The target is a bacterial NUDIX domain-containing protein.

Target sequence: MSFVDESWYQKPQDIPEQQSAGGVVVRKEDGRVLVALVQERGHGDFVLPKGRMEPGETIEQTAIREVEEEAGFEKLTLHSLLGAEERLAFDRKTWKTTHFFLFQTDEIEVEPKDTEHHEVTTWFPVDALPKMFWPEQQKLIEDNLPLIRELFR

Starting minibinder: MSLKESLSPEDKELYELIFEAVEKPDSSERIFERIVRRGYGKPGVFARIAKAALEKLEASGNNSEEARGLKRFLRIVIEDYRQKYGPIPQ

Predicted complex (target, then binder):
């Protein structure tokens, strides 16, 4: 996609920085490990839930809150940090570091809370991902497949 | 008949998303991303919505960084349409 190109990953001089966090939420179903991804209902590419750290939060607290809000979970088990991704924020005036944590859940039917049914959360096999909007989010999941599968041994 | 009233149900969803950003420019970064990754369906419909949103945002007098970013995005949408298809439908 021409929208996401190398320019998003080139850090400008003297740019303000922000911290964000999100999550890779997994569960096991019928021998398959599934991941939760968020999309506009019936449209476009998929993303991981994430958002900005608020004053007074740890990055773990941010990840839990944003995953609950943006994907619609209420009961998550935090496992570990998978990694951090750096790029321009969408305004292209802030350099964003996003910390992605691995979460486990038993929840199946969930829906993002603050988009009035405009977004949906859908489960996909971790080894058969749909088209994701941010390529580094897809790579993060793929690079961590061994760790993700170990949760369910 | 208003633009919104003339839209199909699917196109109304796009209208509402774009106008949420107009109403709440401080929330525009996430809404912005949602618009782009959603896609914009019919180019003529998207261009009409973008033009209406830009007009409302310019009339609001809001000059925050978030509002300026949204104006820039809407102008890009409008110009891209004009270059590919010509004048924006009424």
């Amino acid at each position: 996609m021409s929208f996401v190109d190398e320019s998003w990953y080139q850090k400008p001089q003297d740019i303000p920085e922000q911290q964000s966090a999100g999550g890779v939420v997994v569960r096991k179903e019928d021998g398959r490990v599934l991941v939760a991804l968020v999309q506009e209902r019936g449209h476009g590419d998929f993303v991981l839930p994430k958002g900005r750290m608020e004053p007074g939060e740890t990055i773990e607290q941010t990840a839990i809150r944003e995953v609950e809000e943006e994907a619609g979970f209420e009961k998550l088990t935090l496992h570990s940090l998978l990694g951090a991704e750096e790029r321009l924020a969408f305004d292209r005036k802030t350099w964003k570091t996003t910390h992605f944590f691995l979460f486990q859940t038993d929840e199946i039917e969930v829906e993002p809370k603050d988009t009035e049914h405009h977004e949906v959360t859908t489960w996909f096999p971790v080894d058969a991902l749909p088209k994701m909007f941010w390529p580094e989010q897809q790579k993060l999941i793929e690079d961590n497949l061994p760790l993700i599968r170990e949760l369910f041994r | 008949m208003s633009l919104k009233e003339s839209l199909s149900p699917e196109d109304k969803e796009l209208y509402e998303l774009i106008f949420e950003a107009v109403e709440k420019p401080d929330s525009s970064e996430r809404i912005f991303e949602r618009i782009v990754r959603r896609g914009y369906g019919k180019p003529g419909v998207f261009a009409r919505i973008a033009k209406a949103a830009l007009e409302k945002l310019e009339a609001s007098g809001n000059n925050s960084e978030e509002a300026r970013g949204l104006k820039r995005f809407l102008r890009i949408v409008i110009e891209d349409y004009r270059q590919k298809y010509g004048p924006i439908p009424q």

Every structure and binding outcome here was computed from a model, and none was measured.

The first mutant combined F32V and R72Y. Binder Phe32 had rested on target Phe90, while binder Arg72 sat near the like-charged target Lys93. Engagement was predicted to be preserved, so the starting design remained the running best. Val32 still touched Phe90, and Tyr72 met target Trp8 and hydrogen-bonded to target Arg92. Binder Val36 lost Phe90, so gains and losses may have cancelled.

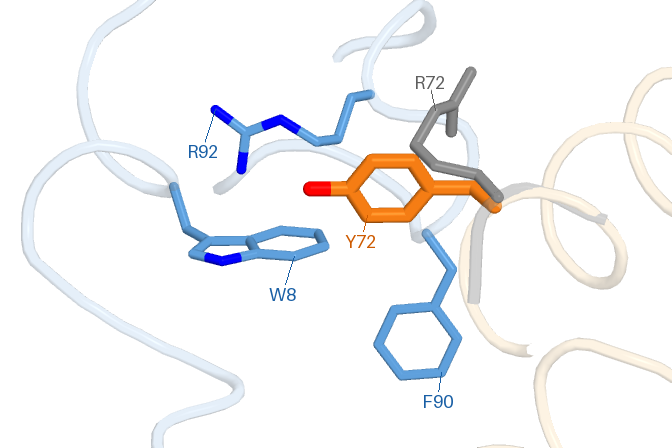
R72Y near target Trp8, Phe90 and Arg92, with the old binder laid onto the new pose; the old side chain is gray, the new one orange and the target's residues blue. In every panel, a dashed line is a polar contact in that particular model; the description keeps to bonds found in a majority of the models.

R30S shortened an arginine in the binder's second helix that formed salt bridges with target Glu70 and Glu119. The predicted affinity was severely compromised. The model could no longer place the binder with confidence, probably because serine has neither the charge nor the reach to pair with those glutamates.

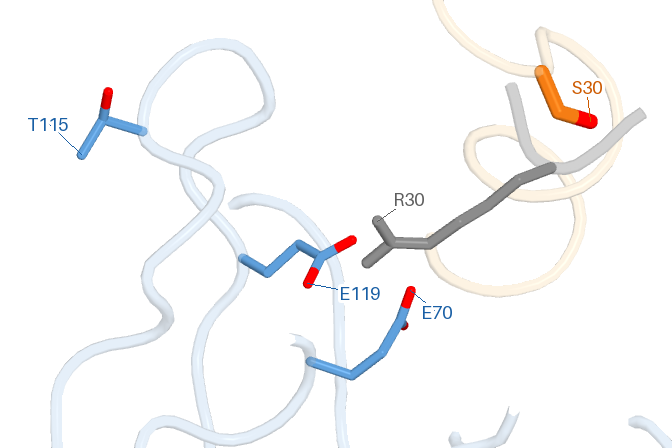
R30S with target Glu70, Thr115 and Glu119.

Next came I49V and Y85R, in the binder's third and fourth helices, where neither original residue had a steady target contact. The pair was expected to strengthen the complex greatly, and it became the running best. The new residues had no steady contacts either, but binder Glu29 gained a hydrogen bond to the backbone of target Asp91 and lost its salt bridge to target Lys96. Binder Arg72 and Phe73 also settled against Asp91. The benefit may have been indirect, and neither substitution could be credited alone.

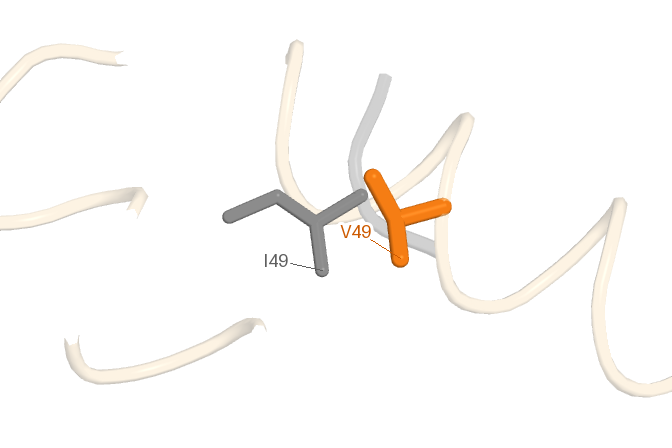
I49V, with no target residue close enough to draw.

E33R and Q83G were tried together. Binder Glu33 had lain against target Phe90 and Trp134, hydrogen-bonding to the latter, while binder Gln83 only grazed target Met1. This was a far weaker predicted hit than the running best, with no reliable docking. Reversing a charge near target Lys50 and Arg87 was a plausible cause, although glycine could also have loosened the fourth helix.

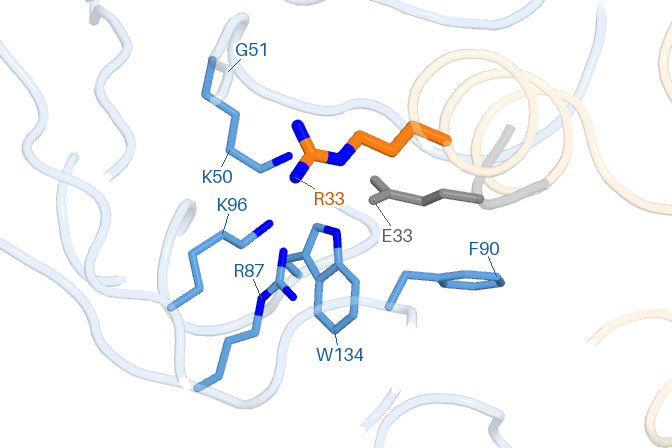
E33R laid onto the earlier design's pose, with target Lys50, Arg87, Phe90 and Trp134.

E10D trimmed a glutamate in the binder's first helix that leaned on target His43. Modelled engagement persisted essentially unchanged, and the substitution was not kept. Asp10 hydrogen-bonded to the same histidine, suggesting that either acid could serve here.

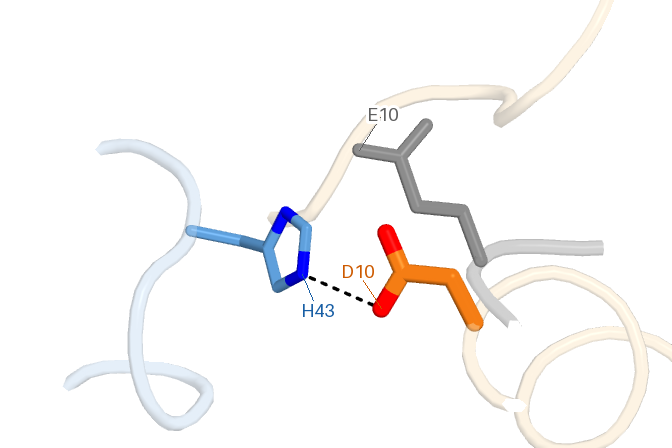
E10D beside target His43.

R72W replaced the binder arginine that now lay against target Asp91 and Lys93. Its predicted binding fell far below the running best. Trp72 found no steady partner, binder Glu29 and Phe73 lost Asp91, and binder Ile76 lost target Phe3. Tyrosine had been tolerated here in an earlier background alongside F32V, so the trouble may have been tryptophan's particular size and shape.

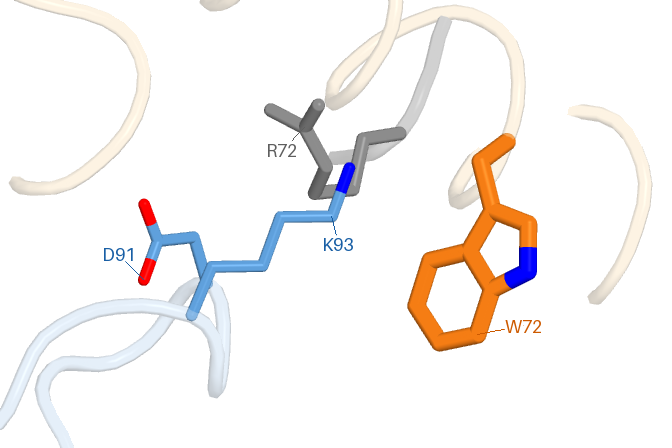
R72W with target Asp91 and Lys93.

Another mutant paired F32G with R34Y. Binder Phe32 had touched target Phe90, and binder Arg34 had met target Thr115 and formed salt bridges with Glu40 and Glu119. Engagement was predicted to be badly impaired. No dependable binding arrangement emerged. Glycine removed a hydrophobic contact and tyrosine removed a charge facing acidic residues, and either could have been responsible.

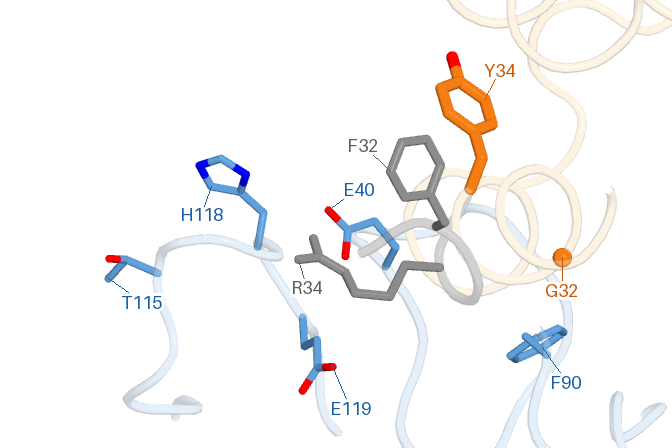
R34Y and F32G with target Glu40, Phe90, Thr115 and Glu119.

R30N and F73R changed the binder arginine paired with target Glu70 and Glu119, and the phenylalanine lying on target Phe90 and Asp91. Together they gave a sharply reduced computed affinity, and the binder's placement became uncertain. Asparagine, like serine, could not supply a long, positive side chain at position 30, though putting a charge against Phe90 may have added to the damage.

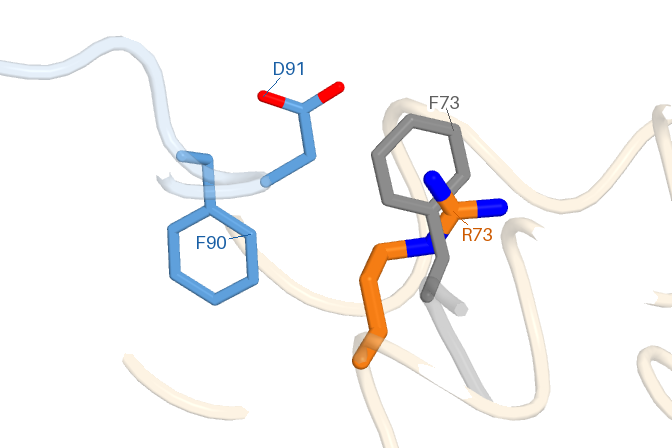
F73R with target Phe90 and Asp91.

E29D shortened the binder glutamate that rested on target Phe90 and hydrogen-bonded to the backbones of Phe90 and Asp91. It was expected to weaken the complex. Asp29 kept the Phe90 backbone bond and made salt bridges with target Arg87 and Lys96, but binder Arg72 and Phe73 no longer pressed on Asp91, and binder Ile76 left Phe90. The new salt bridges apparently did not make up for a looser fit around this loop.

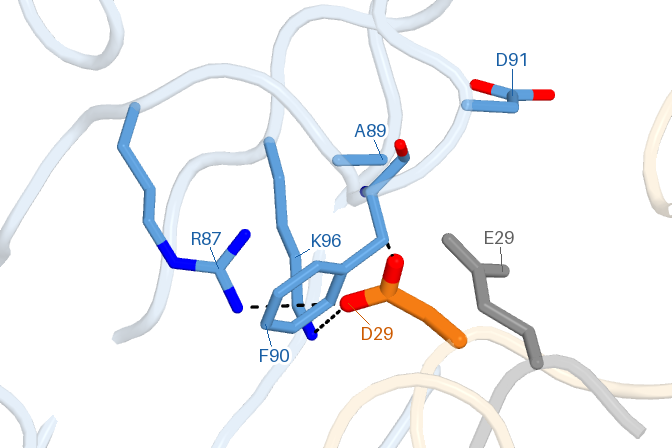
E29D with target Arg87, Ala89, Phe90, Asp91 and Lys96.

E29W put a large aromatic ring in place of that same backbone-binding glutamate. The mutant was a much weaker predicted hit than the running best. It lacked a convincing docked position, plausibly because tryptophan crowded the loop and could not accept the hydrogen bonds that a carboxylate can.

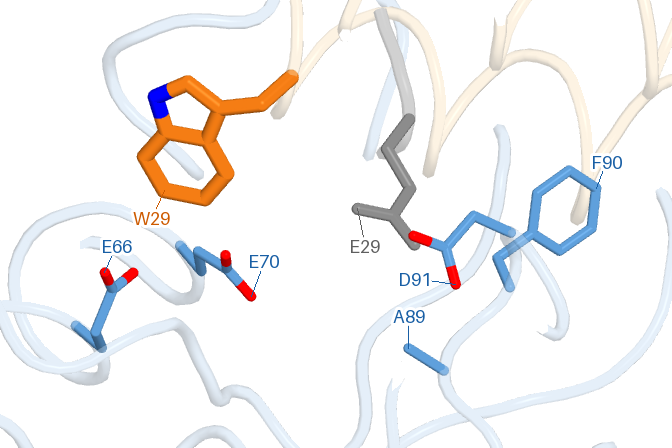
E29W laid onto the earlier design's pose, with target Ala89, Phe90 and Asp91.

V36N changed a valine in the binder's second helix that nestled among target Phe3, Phe90 and Phe133. Predicted engagement waned steeply, and the model settled on no clear complex. A polar amide was probably a poor match for these rings, which offer little to replace its hydrogen bonds with water.

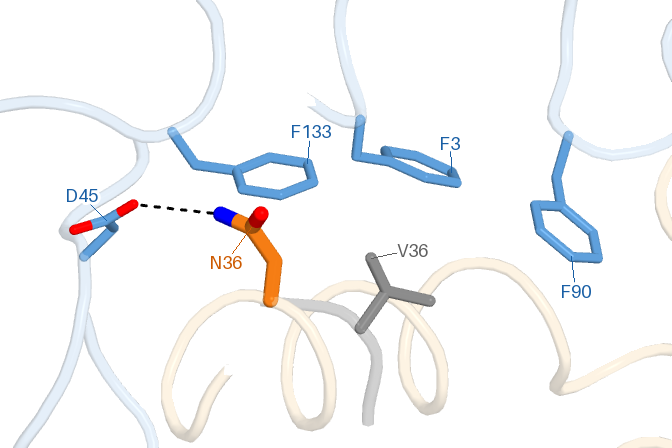
V36N with target Phe3, Asp45, Phe90 and Phe133.

K84H altered a lysine in the binder's fourth helix that only brushed target Met1 and Phe3. In the model, its binding underperformed the running best by a wide margin. His84 hydrogen-bonded to the Met1 backbone, while binder Glu29 and Arg72 lost contacts with target Asp91. These changes did not readily explain so large a drop.

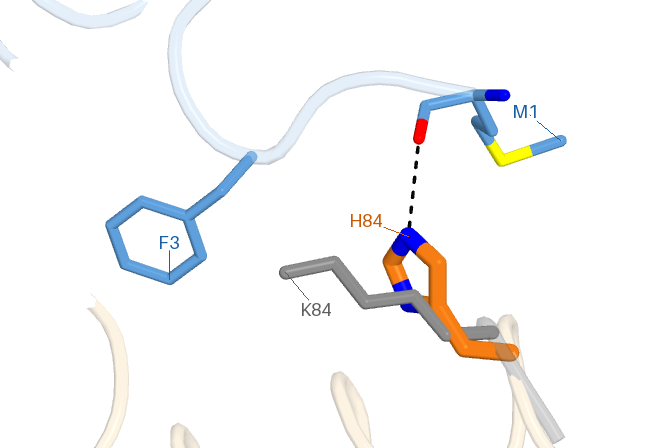
K84H with target Met1 and Phe3.

E29L and F32M replaced two binder residues that touched target Phe90, with Glu29 also bonding to the loop's backbone. Engagement was predicted to suffer heavily. Both new side chains still reached Phe90, but leucine could not make the backbone hydrogen bonds, and binder Arg72 and Phe73 came away from target Asp91. That fitted a preference for glutamate at position 29, although the methionine's share was unknown.

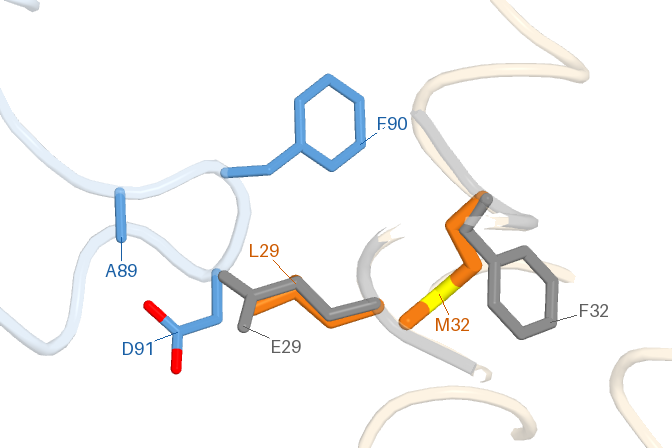
E29L and F32M with target Ala89, Phe90 and Asp91.

V36M offered a longer hydrophobic side chain where the binder's valine met target Phe3, Phe90 and Phe133. The computed affinity was strongly compromised. Met36 touched the same rings, yet binder Glu29 and Phe73 lost their hold on target Asp91. Taken with V36N, this suggested that the site needed a side chain that was compact as well as nonpolar.

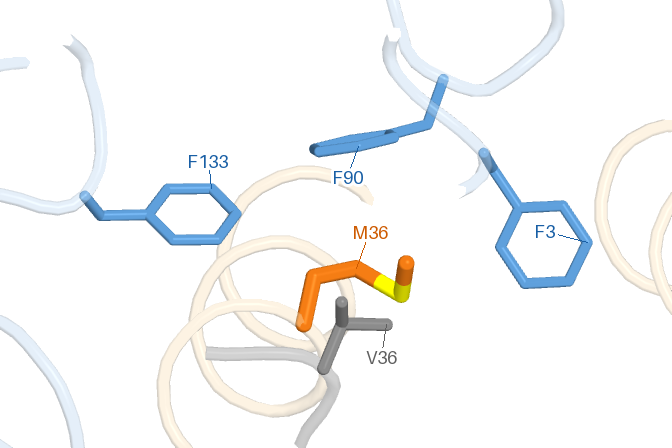
V36M with target Phe3, Phe90 and Phe133.

G39A added a methyl group at the end of the binder's second helix, where glycine had no steady target contact. It was expected to strengthen the complex, and was carried forward as the running best. Ala39 made no lasting contact either, but binder Glu13 gained a hydrogen bond to target His43, and binder Glu29 traded its Asp91 backbone bond for a salt bridge with target Arg87. Alanine may have steadied the helix. The trade also suggested that the Asp91 bond was not essential in itself.

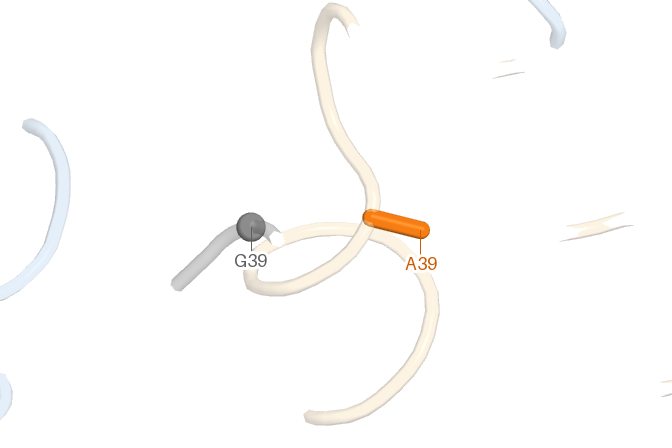
G39A, with no target residue near enough to draw.

E20M and R37K came as a pair. Binder Glu20 had sat near the like-charged target Glu116, and binder Arg37 had lain on target Val47 and Phe133. Predicted binding paralleled the running best, so neither was kept. Met20 had no steady contact, while Lys37 stayed on Phe133 and formed a salt bridge with target Asp45. Losing the Val47 contact and the salt bridge from binder Glu33 to target Arg87 may have offset any gain.

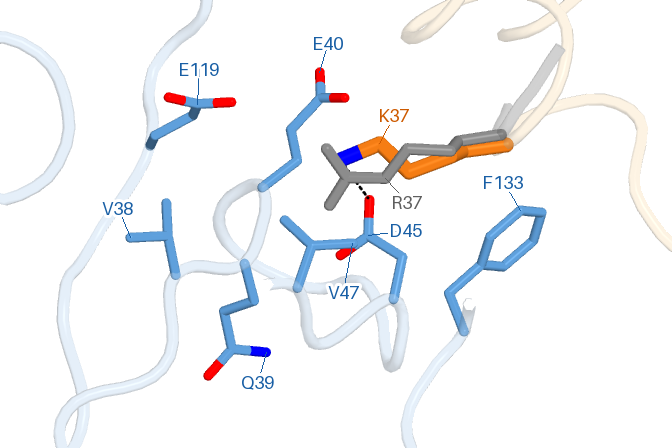
R37K with target Glu40, Asp45, Val47 and Phe133.

The best design overall carried G39A, I49V and Y85R. It was predicted to bind far better than the start, with a confidently modelled interface.

Final sequence: MSLKESLSPEDKELYELIFEAVEKPDSSERIFERIVRRAYGKPGVFARVAKAALEKLEASGNNSEEARGLKRFLRIVIEDYRQKRGPIPQ

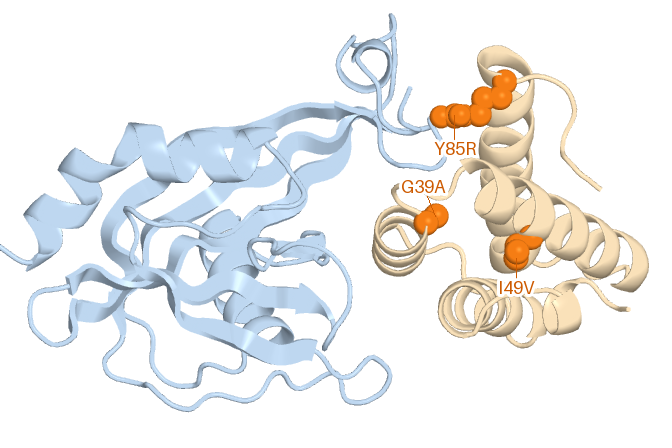
The final complex, with the target pale blue, the binder pale orange and the side chains that differ from the start as orange spheres.

For this target, the predictions favored a snug nonpolar center surrounded by matched charges. Binder Val36 sat against target Phe3 and Phe90, and neither a polar nor a longer replacement suited it. Binder Phe32 and Phe73 also covered Phe90, with valine apparently tolerated at position 32. Glutamate was preferred at binder position 29, where it reached the Phe90 backbone and target Arg87 and Lys96. Position 30 favored arginine, which in the final model paired with target Glu66 and Glu70.

Binder Glu33, facing target Lys50, Arg87 and Trp134, and binder Arg34, finally against target His117, looked worth keeping, though each was only changed alongside another residue. In the fourth helix, Arg72 held the target's Asp91 loop, while Ile76, Lys84 and Arg85 engaged its N-terminal stretch. Tryptophan at 72 and histidine at 84 were both disfavored. The predictions argued for leaving the central contacts intact and exploring positions just outside them, where all the retained substitutions arose.